# Fitting a helical minibinder to a bacterial polyketide cyclase/dehydrase

The site on this bacterial protein, of the polyketide cyclase/dehydrase and lipid transport family, poses a mixed chemical problem. A largely nonpolar helix and neighbouring loops lie beside several arginines, so a binder must cover greasy surface while accommodating charge. Everything said here about structure and binding comes from computation, not experiment.

Target: MSVGSRAGTVVFTVRAEGPSPVARSYAYLADPRTRPEWQSSLRRIEDLRGDGEVGTTWTDVTTAGVRPRMEITEVETDRVWTEVGRWRAVRAELRMVFTPTAAGGTAVVADVRLELPGPLAPVAWGLRLVAPYAVRADLRGALRKA

Starting binder, 77 residues: MSEEEEEEEDLREFLRAAKIAMEVMAEMGVEAILKILADSKDDDGDGEEYIRRLVEDMLDLVRVFFHQVIEQVKKHQ

Computed backbone of the complex, before any changes:
């Protein structure tokens, strides 16, 4: 049973909060160089081109050996970060929105869209079931480190 | 609830989801492979290369899935 997605397309949203103010949280999470410190599946990045503006690109080197090329597609400092990754016929988009909490910390809403060719739907389904938990756990860790 | 209790519950939820995901992937994977084979029988000489690339992509993504499981377990000891 899909959630209204086309075959091979996965969409989900997760939420996490942390104690650090928005400016610190954004600076830490919206930085490809710090991503390996908190994203569990990421071993390192390579070939960073740009200074964090829209159009900045780099290669993720994942623990599984998959090496997507990543690009920043949307930036609003202290509020919005969007990145898109491409690996073969797979496209992944992550959009993070940062808002302050009443306690002076940060709430992040992460919207994920993963597009795979239709014949890969079994794996898309598998990823749909586990990825929200993994992303939320990683975001919680990142927000604590910020 | 303590931070350790929250993280332990998160891991249990993740592992339940991972179990279901593996069962679904196995059931759907057989059907997907059969469909790929049926579709490729009507192709020209490039059908074998298409199948190989698709299977390789699927295997790499399954590896991504299992690495997610491994990394989440390591995160919680």
């Amino acid at each position: 049973m899909s959630v209204g997605s086309r075959a091979g397309t996965v969409v989900f949203t997760v939420r996490a909060e942390g104690p650090s103010p928005v400016a610190r949280s954004y600076a830490y999470l919206a930085d490809p160089r710090t991503r390996p410190e908190w994203q569990s599946s990421l071993r390192r990045i390579e070939d960073l081109r740009g200074d964090g503006e829209v159009g900045t690109t780099w290669t993720d080197v994942t623990t599984a050996g998959v090496r997507p090329r990543m690009e920043i597609t949307e930036v609003e400092t202290d509020r919005v970060w969007t990145e898109v990754g491409r690996w073969r016929a797979v496209r992944a988009e992550l959009r993070m929105v940062f808002t302050p909490t009443a306690a002076g910390g940060t709430a992040v809403v992460a919207d994920v869209r993963l597009e795979l060719p239709g014949p890969l739907a079994p794996v898309a389904w598998g990823l749909r079931l586990v990825a929200p938990y993994a992303v939320r756990a990683d975001l919680r860790g990142a927000l604590r480190k910020a | 609830m303590s931070e350790e209790e929250e993280e332990e519950e998160d891991l249990r939820e993740f592992l339940r989801a991972a179990k279901i995901a593996m069962e679904v992937m196995a059931e759907m994977g057989v059907e997907a492979i059969l469909k790929i084979l049926a579709d490729s029988k009507d192709d020209d000489g490039d059908g074998e290369e298409y199948i190989r690339r698709l299977v390789e992509d699927m295997l790499d993504l399954v590896r991504v899935f299992f690495h997610q499981v491994i990394e989440q377990v390591k995160k919680h000891q």

The binder presents two helices to the site. Each design makes substitutions in the parent, the best binder up to that point, and is compared with it.

## Ala17→Asn

Ala17, in the binder's first helix, rests against target Tyr133. With asparagine, predicted affinity rises, and this design becomes the parent. Asn17 touches target Leu129 and hydrogen-bonds to its backbone, while binder Glu13 loses contact with target Tyr133 and Arg136. The amide probably helps by supplying a bond that a methyl group cannot.

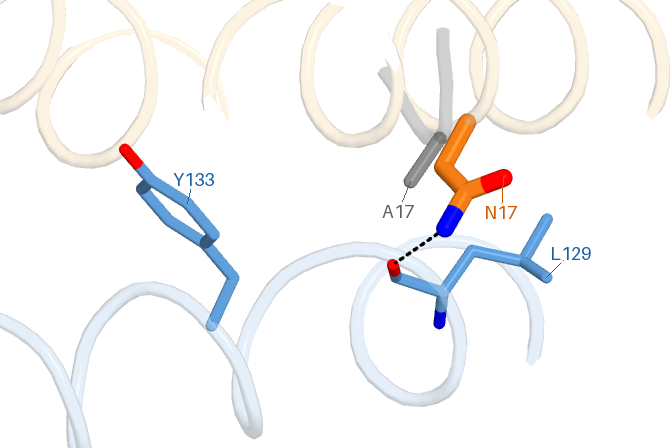
Ala17→Asn near target Leu129 and Tyr133, with the old side chain gray, the new one orange and target residues blue. Throughout, dashed lines are the polar contacts of just the one model drawn; a bond that most other predictions lack is treated as absent in the text.

## Phe65→Tyr

In the second helix, Phe65 covers target Gly126, Leu127 and Val130. Predicted affinity falls sharply, and the complex cannot be modelled reliably. The added hydroxyl may be too bulky or polar for this greasy patch.

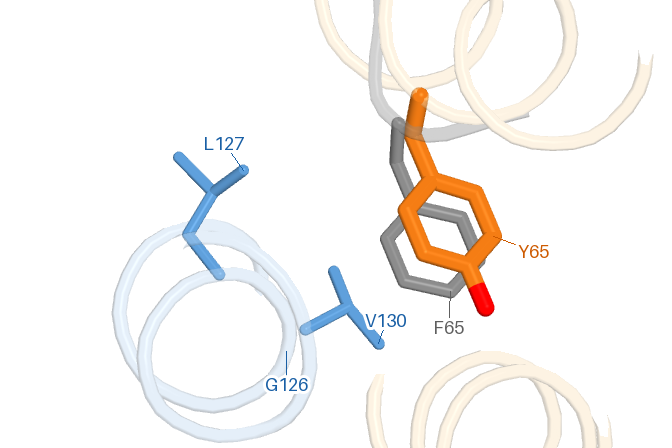
Phe65→Tyr beside target Gly126, Leu127 and Val130.

## Arg53→Glu

Arg53, also in the second helix, makes no lasting target contact. Predicted affinity is essentially unchanged, so the parent stays. Glu53 finds no partner either, which may explain why reversing the charge matters so little.

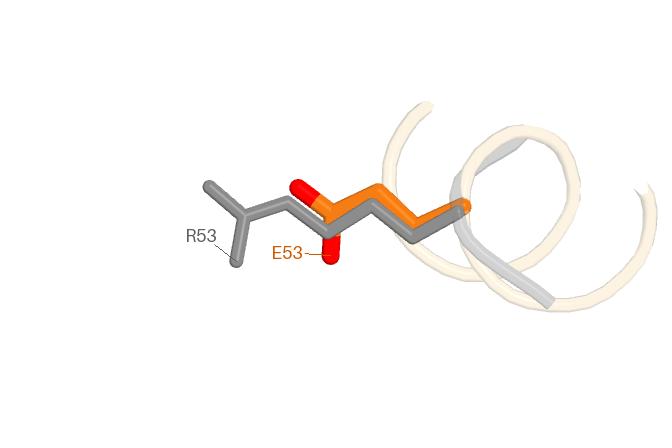
Arg53→Glu, with no target residue near enough to draw.

## Ala21→Val, Met58→Lys and Glu71→Gly

Binder Ala21 lies against target Gly126 and Leu129, Met58 against target Leu120, and Glu71 against target Ser40. Predicted affinity is much lower, and no dependable binding mode emerges. Valine could crowd the target helix, lysine brings charge to a nonpolar contact, and glycine tends to loosen helices. Any of these could be responsible.

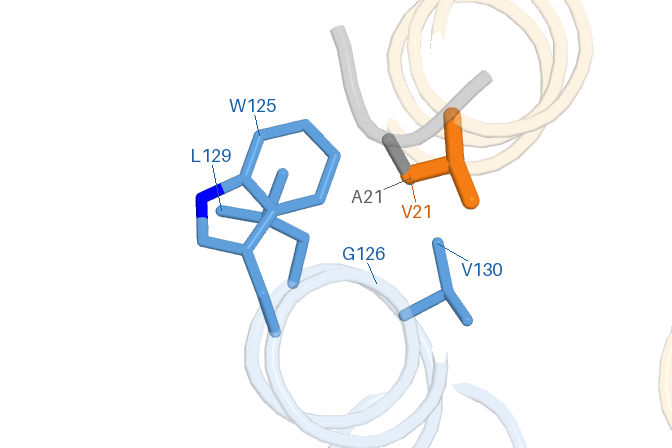
Ala21→Val near target Trp125, Gly126, Leu129 and Val130.

## Glu27→Val, Phe65→Val and Gln72→Tyr

Binder Glu27 has no regular partner, and Phe65 covers target Gly126, Leu127 and Val130. Gln72 touches target Tyr133 and Ala134 and hydrogen-bonds to target Asp138. Predicted affinity rises substantially, and all three substitutions pass into the new parent.

Val27 stays off the interface, Val65 retains target Leu127, and Tyr72 spreads over target Tyr133, Ala134 and Ala137. Binder Gln68 now reaches target Ala131, and Glu13 hydrogen-bonds to target Tyr133. A smaller side chain at 65 and a broad ring at 72 may seat the helix better, but their contributions cannot be separated.

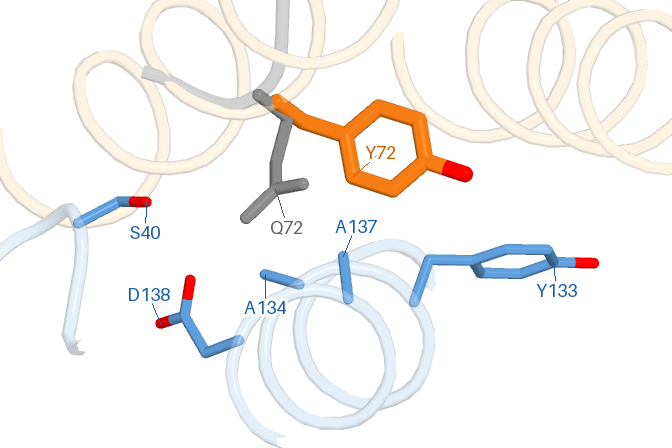
Gln72→Tyr near target Tyr133, Ala134, Ala137 and Asp138.

## Ala21→Thr and Val64→Ala

Binder Ala21 meets target Gly126 and Leu129, while binder Val64 sits against the target's Ala64 and Val66. The pair brings a large fall in predicted affinity. Thr21 hydrogen-bonds to the backbone of target Gly126 but loses Leu129, and the new alanine only grazes the target loop. The extra bond apparently cannot offset the poorer packing.

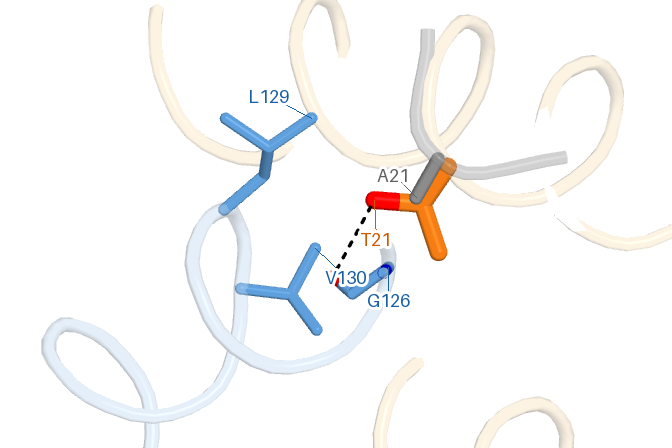
Ala21→Thr beside target Gly126, Leu129 and Val130.

## Ala18→Glu and Val64→Ala

Binder Ala18 just brushes target Val130, and binder Val64 contacts the target's Ala64 and Val66. Predicted affinity again falls steeply, with the binder's placement uncertain. Trimming Val64 is common to this design and the previous one, which makes it a suspect, although a carboxylate beside target Val130 could also be costly.

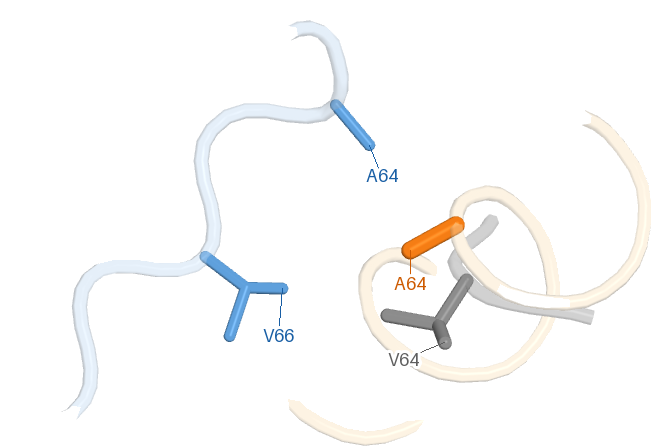
Binder Val64→Ala beside target Ala64 and Val66.

## Val65→Tyr

The parent's Val65 touches target Leu127. With tyrosine, predicted affinity is far lower. The ring reaches target Leu127 and Val130, and the first helix gains salt bridges, but binder Val24 loses target Trp125. Added contacts presumably do not repay the cost of accommodating the hydroxyl.

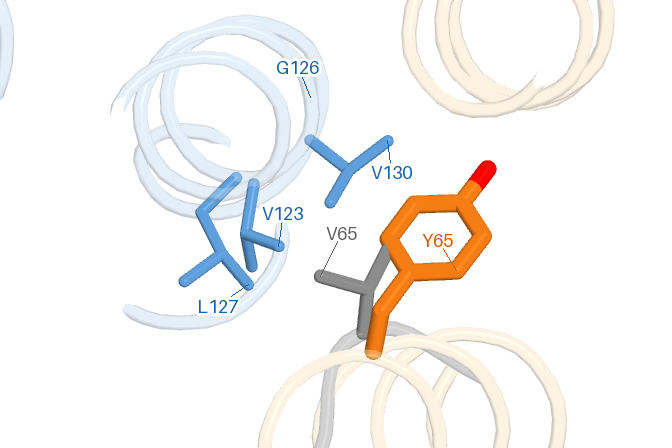
Val65→Tyr near target Val123, Gly126, Leu127 and Val130.

## Asn17→Ala and Val65→Phe

Binder Asn17 bonds to the backbone of target Leu129, and Val65 touches target Leu127. Restoring both starting residues lowers predicted affinity. Ala17 returns to target Tyr133 and Phe65 to its original patch, while binder Ile20 and Val24 lose target Leu129 and Trp125. Losing the backbone bond could explain this, so the result does not establish that valine beats phenylalanine.

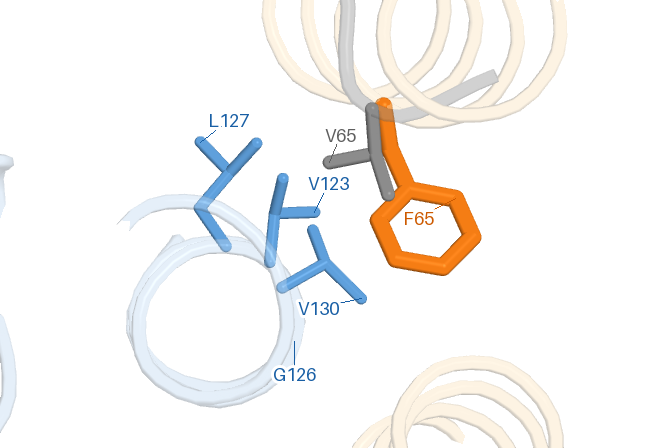
Val65→Phe near target Val123, Gly126, Leu127 and Val130.

## Ala21→Glu

Ala21 puts its methyl group against target Gly126 and Leu129. Predicted affinity falls a long way. Glu21 keeps only Gly126, and binder Met25 loses target Val123 and Gly126, although salt bridges appear near the binder's N-terminus. Glycine lets the helices approach closely, so a larger side chain probably disrupts the fit, consistent with the valine and threonine designs.

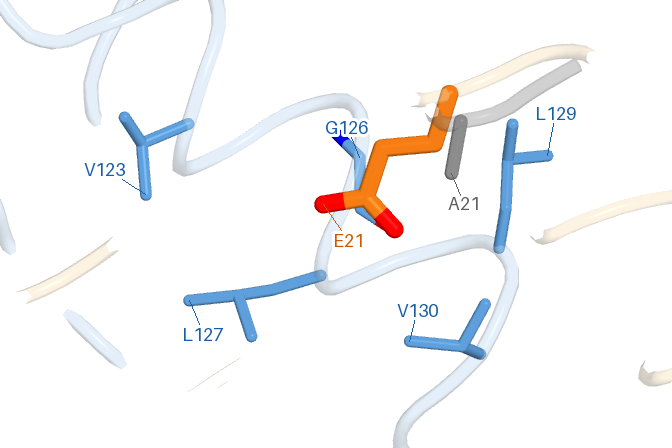
Ala21→Glu among target Gly126, Leu127, Leu129 and Val130.

## Glu7→Arg and Val64→Leu

Binder Glu7 is only marginally in contact with target Arg140, and binder Val64 meets the target's Ala64 and Val66. Predicted affinity holds about level, and the parent is retained. Arg7 has no stable partner, and Leu64 extends to target Thr62 as well, while binder Asp60 loses its salt bridge to target Arg88. Gains and losses may cancel.

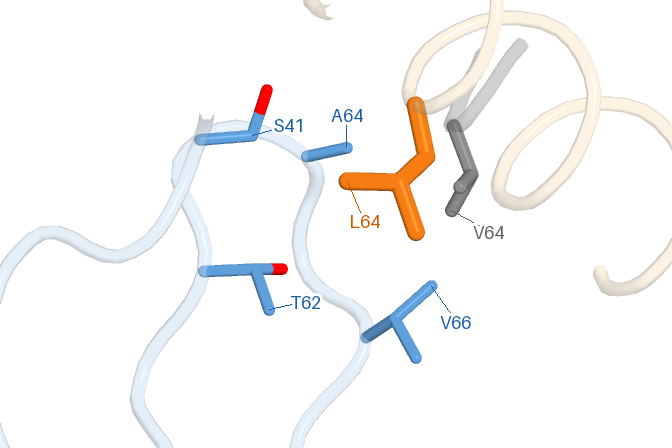
Binder Val64→Leu near target Ser41, Thr62, Ala64 and Val66.

## Glu13→Lys and Val64→Ile

Binder Glu13 lies against target Tyr133 and hydrogen-bonds to it, while binder Val64 contacts the target's Ala64 and Val66. Predicted affinity is lower. Ile64 keeps valine's partners, and Lys13 still touches the tyrosine but lacks the bond. That loss, or positive charge near the target's arginines, is a plausible cause, though isoleucine may contribute.

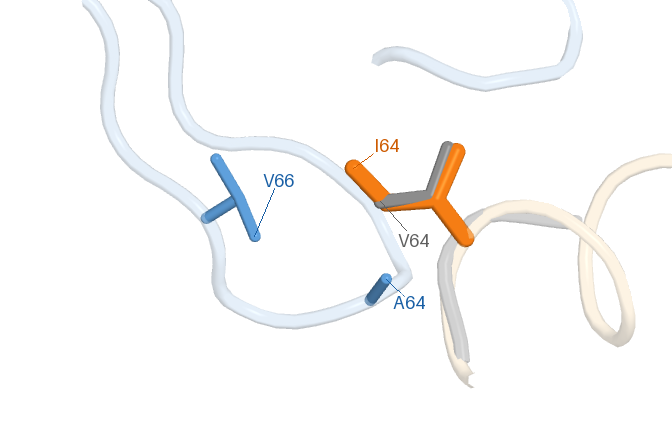
Binder Val64→Ile beside target Ala64 and Val66.

## Phe14→Met and His67→Val

Binder Phe14 leans on target Val130 and Tyr133. His67 touches target Thr63 and Ala64, hydrogen-bonding to the threonine. Predicted affinity is higher, and both substitutions are carried forward.

Met14 and Val67 keep the same neighbours, without the hydrogen bond. Binder Glu3 and Glu6 gain salt bridges to target Arg144 and Arg140, respectively, and Asp10 reaches target Tyr133. Flexible methionine may let the first helix settle closer, but neither substitution is tested alone.

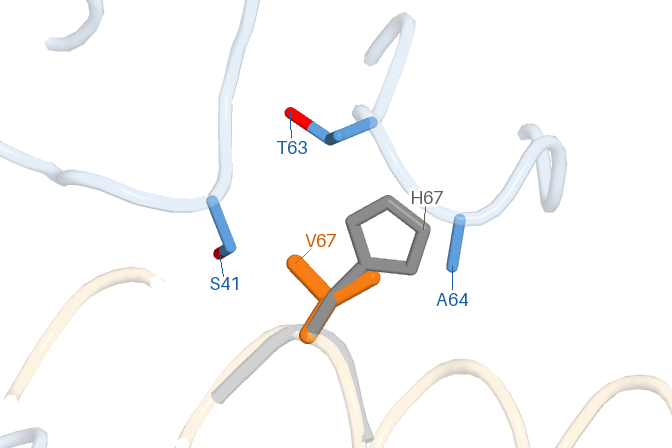
His67→Val near target Ser41, Thr63 and Ala64.

## Met25→Ile and Val65→Tyr

Binder Met25 contacts target Val123 and Gly126, and in this parent Val65 spans target Gly126, Leu127 and Val130. Predicted affinity falls markedly, and the model settles on no clear arrangement. Tyr65 could account for this, leaving isoleucine's effect unknown.

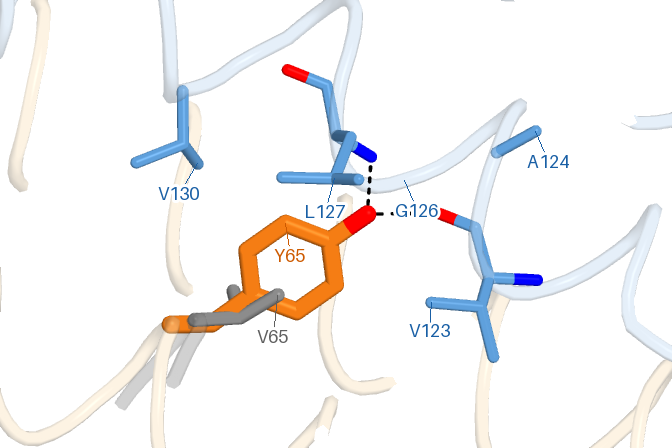
Val65→Tyr near target Val123, Ala124, Gly126, Leu127 and Val130.

## Val65→Tyr in the Met14/Val67 parent

Here only Val65 changes, at its seat on target Gly126, Leu127 and Val130. Predicted affinity is much lower. Tyr65 keeps Leu127 and Val130 but leaves Gly126, and binder Gln68 loses target Val130. The penalty recurs across parents, suggesting a local mismatch.

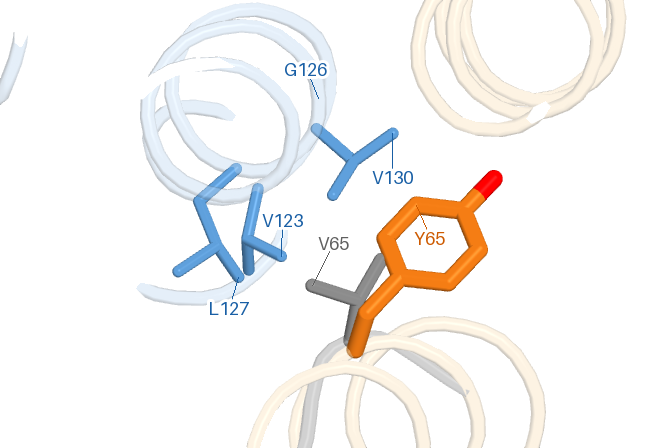
Val65→Tyr beside target Val123, Gly126, Leu127 and Val130.

## Tyr50→Trp and Val65→Tyr

Binder Tyr50 skims target Pro119, while Val65 sits on target Gly126, Leu127 and Val130. The fall in predicted affinity is large, and there is no trustworthy model of the complex. Tryptophan does not rescue Tyr65, and its own effect remains hidden.

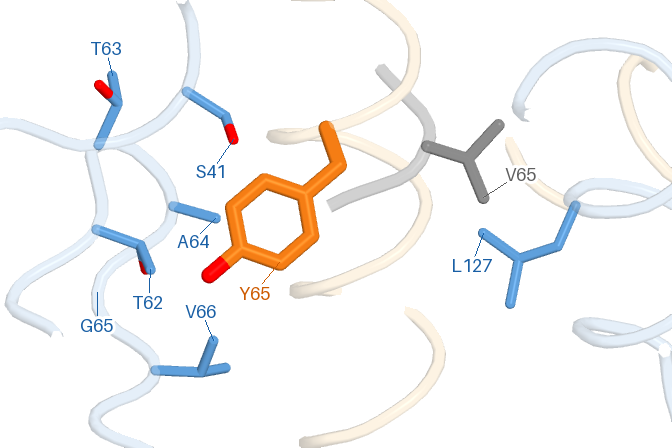
Val65→Tyr overlaid on the earlier design's pose, near target Thr63, Ala64, Val66 and Leu127.

## Glu7→Asp, Met25→Pro and Asp60→Asn

Binder Glu7 pairs with target Arg144, and Met25 contacts target Val123 and Gly126. Asp60 touches target Trp87 and pairs with target Arg88. Predicted affinity falls heavily, leaving the binder's position unresolved. Proline probably distorts the first helix, though shortening one acid and neutralizing another could also weaken the salt bridges.

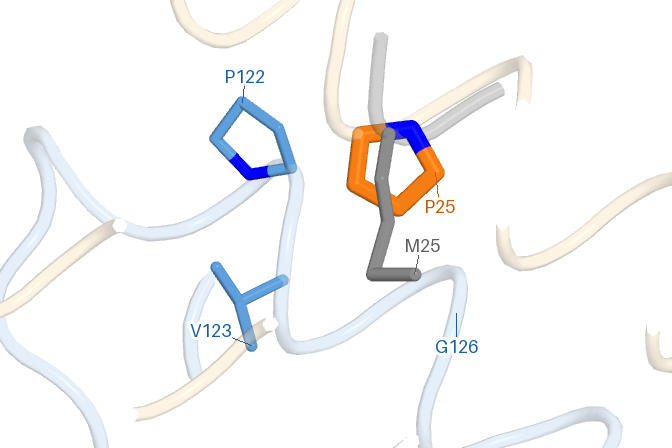
Met25→Pro near target Pro122, Val123 and Gly126.

## What this target wants from a binder

The best design combines Phe14→Met, Ala17→Asn, Glu27→Val, Phe65→Val, His67→Val and Gln72→Tyr. Its interface is modelled with confidence, and its predicted affinity is far higher than the starting binder's.

Final binder: MSEEEEEEEDLREMLRNAKIAMEVMAVMGVEAILKILADSKDDDGDGEEYIRRLVEDMLDLVRVVFVQVIEYVKKHQ

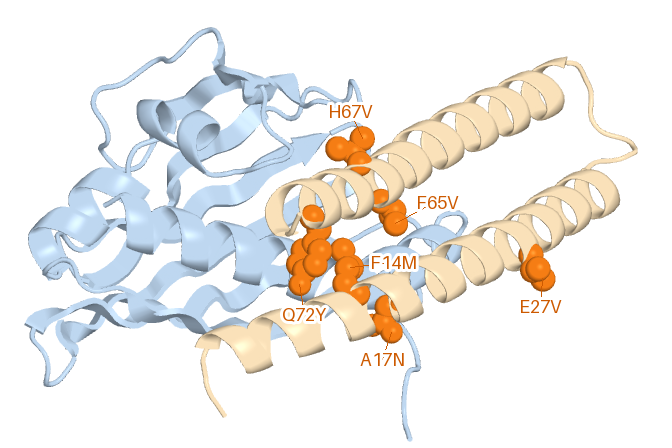
The final complex, with the target pale blue, the binder pale orange and side chains that differ from the start as orange spheres.

The predictions favor a close nonpolar fit around target Gly126, Leu127 and Val130, with a small alanine at binder position 21 and a hydroxyl-free hydrophobe such as valine at 65. Binder Met14, Met25, Met58 and Leu61 extend that surface, and valine or perhaps leucine at binder position 64 covers the neighbouring loop.

The clearest polar preference is binder Asn17, bonded to the backbone of target Leu129. The favored design also lays Tyr72 on target Tyr133 and Ala137 and bonds Glu13 to that same tyrosine, though neither is tested alone. Binder acids at 3, 6, 7 and 10 meet target Arg136, Arg140 and Arg144, and those at 57 and 60 meet target Arg88.

Above all, the predictions argue against tyrosine at binder position 65 and glutamate at 21. With less certainty, they disfavor other enlargements at 21, alanine at 64 and proline within the first helix. Extra salt bridges at the rim do not appear to make up for a poorly fitted centre.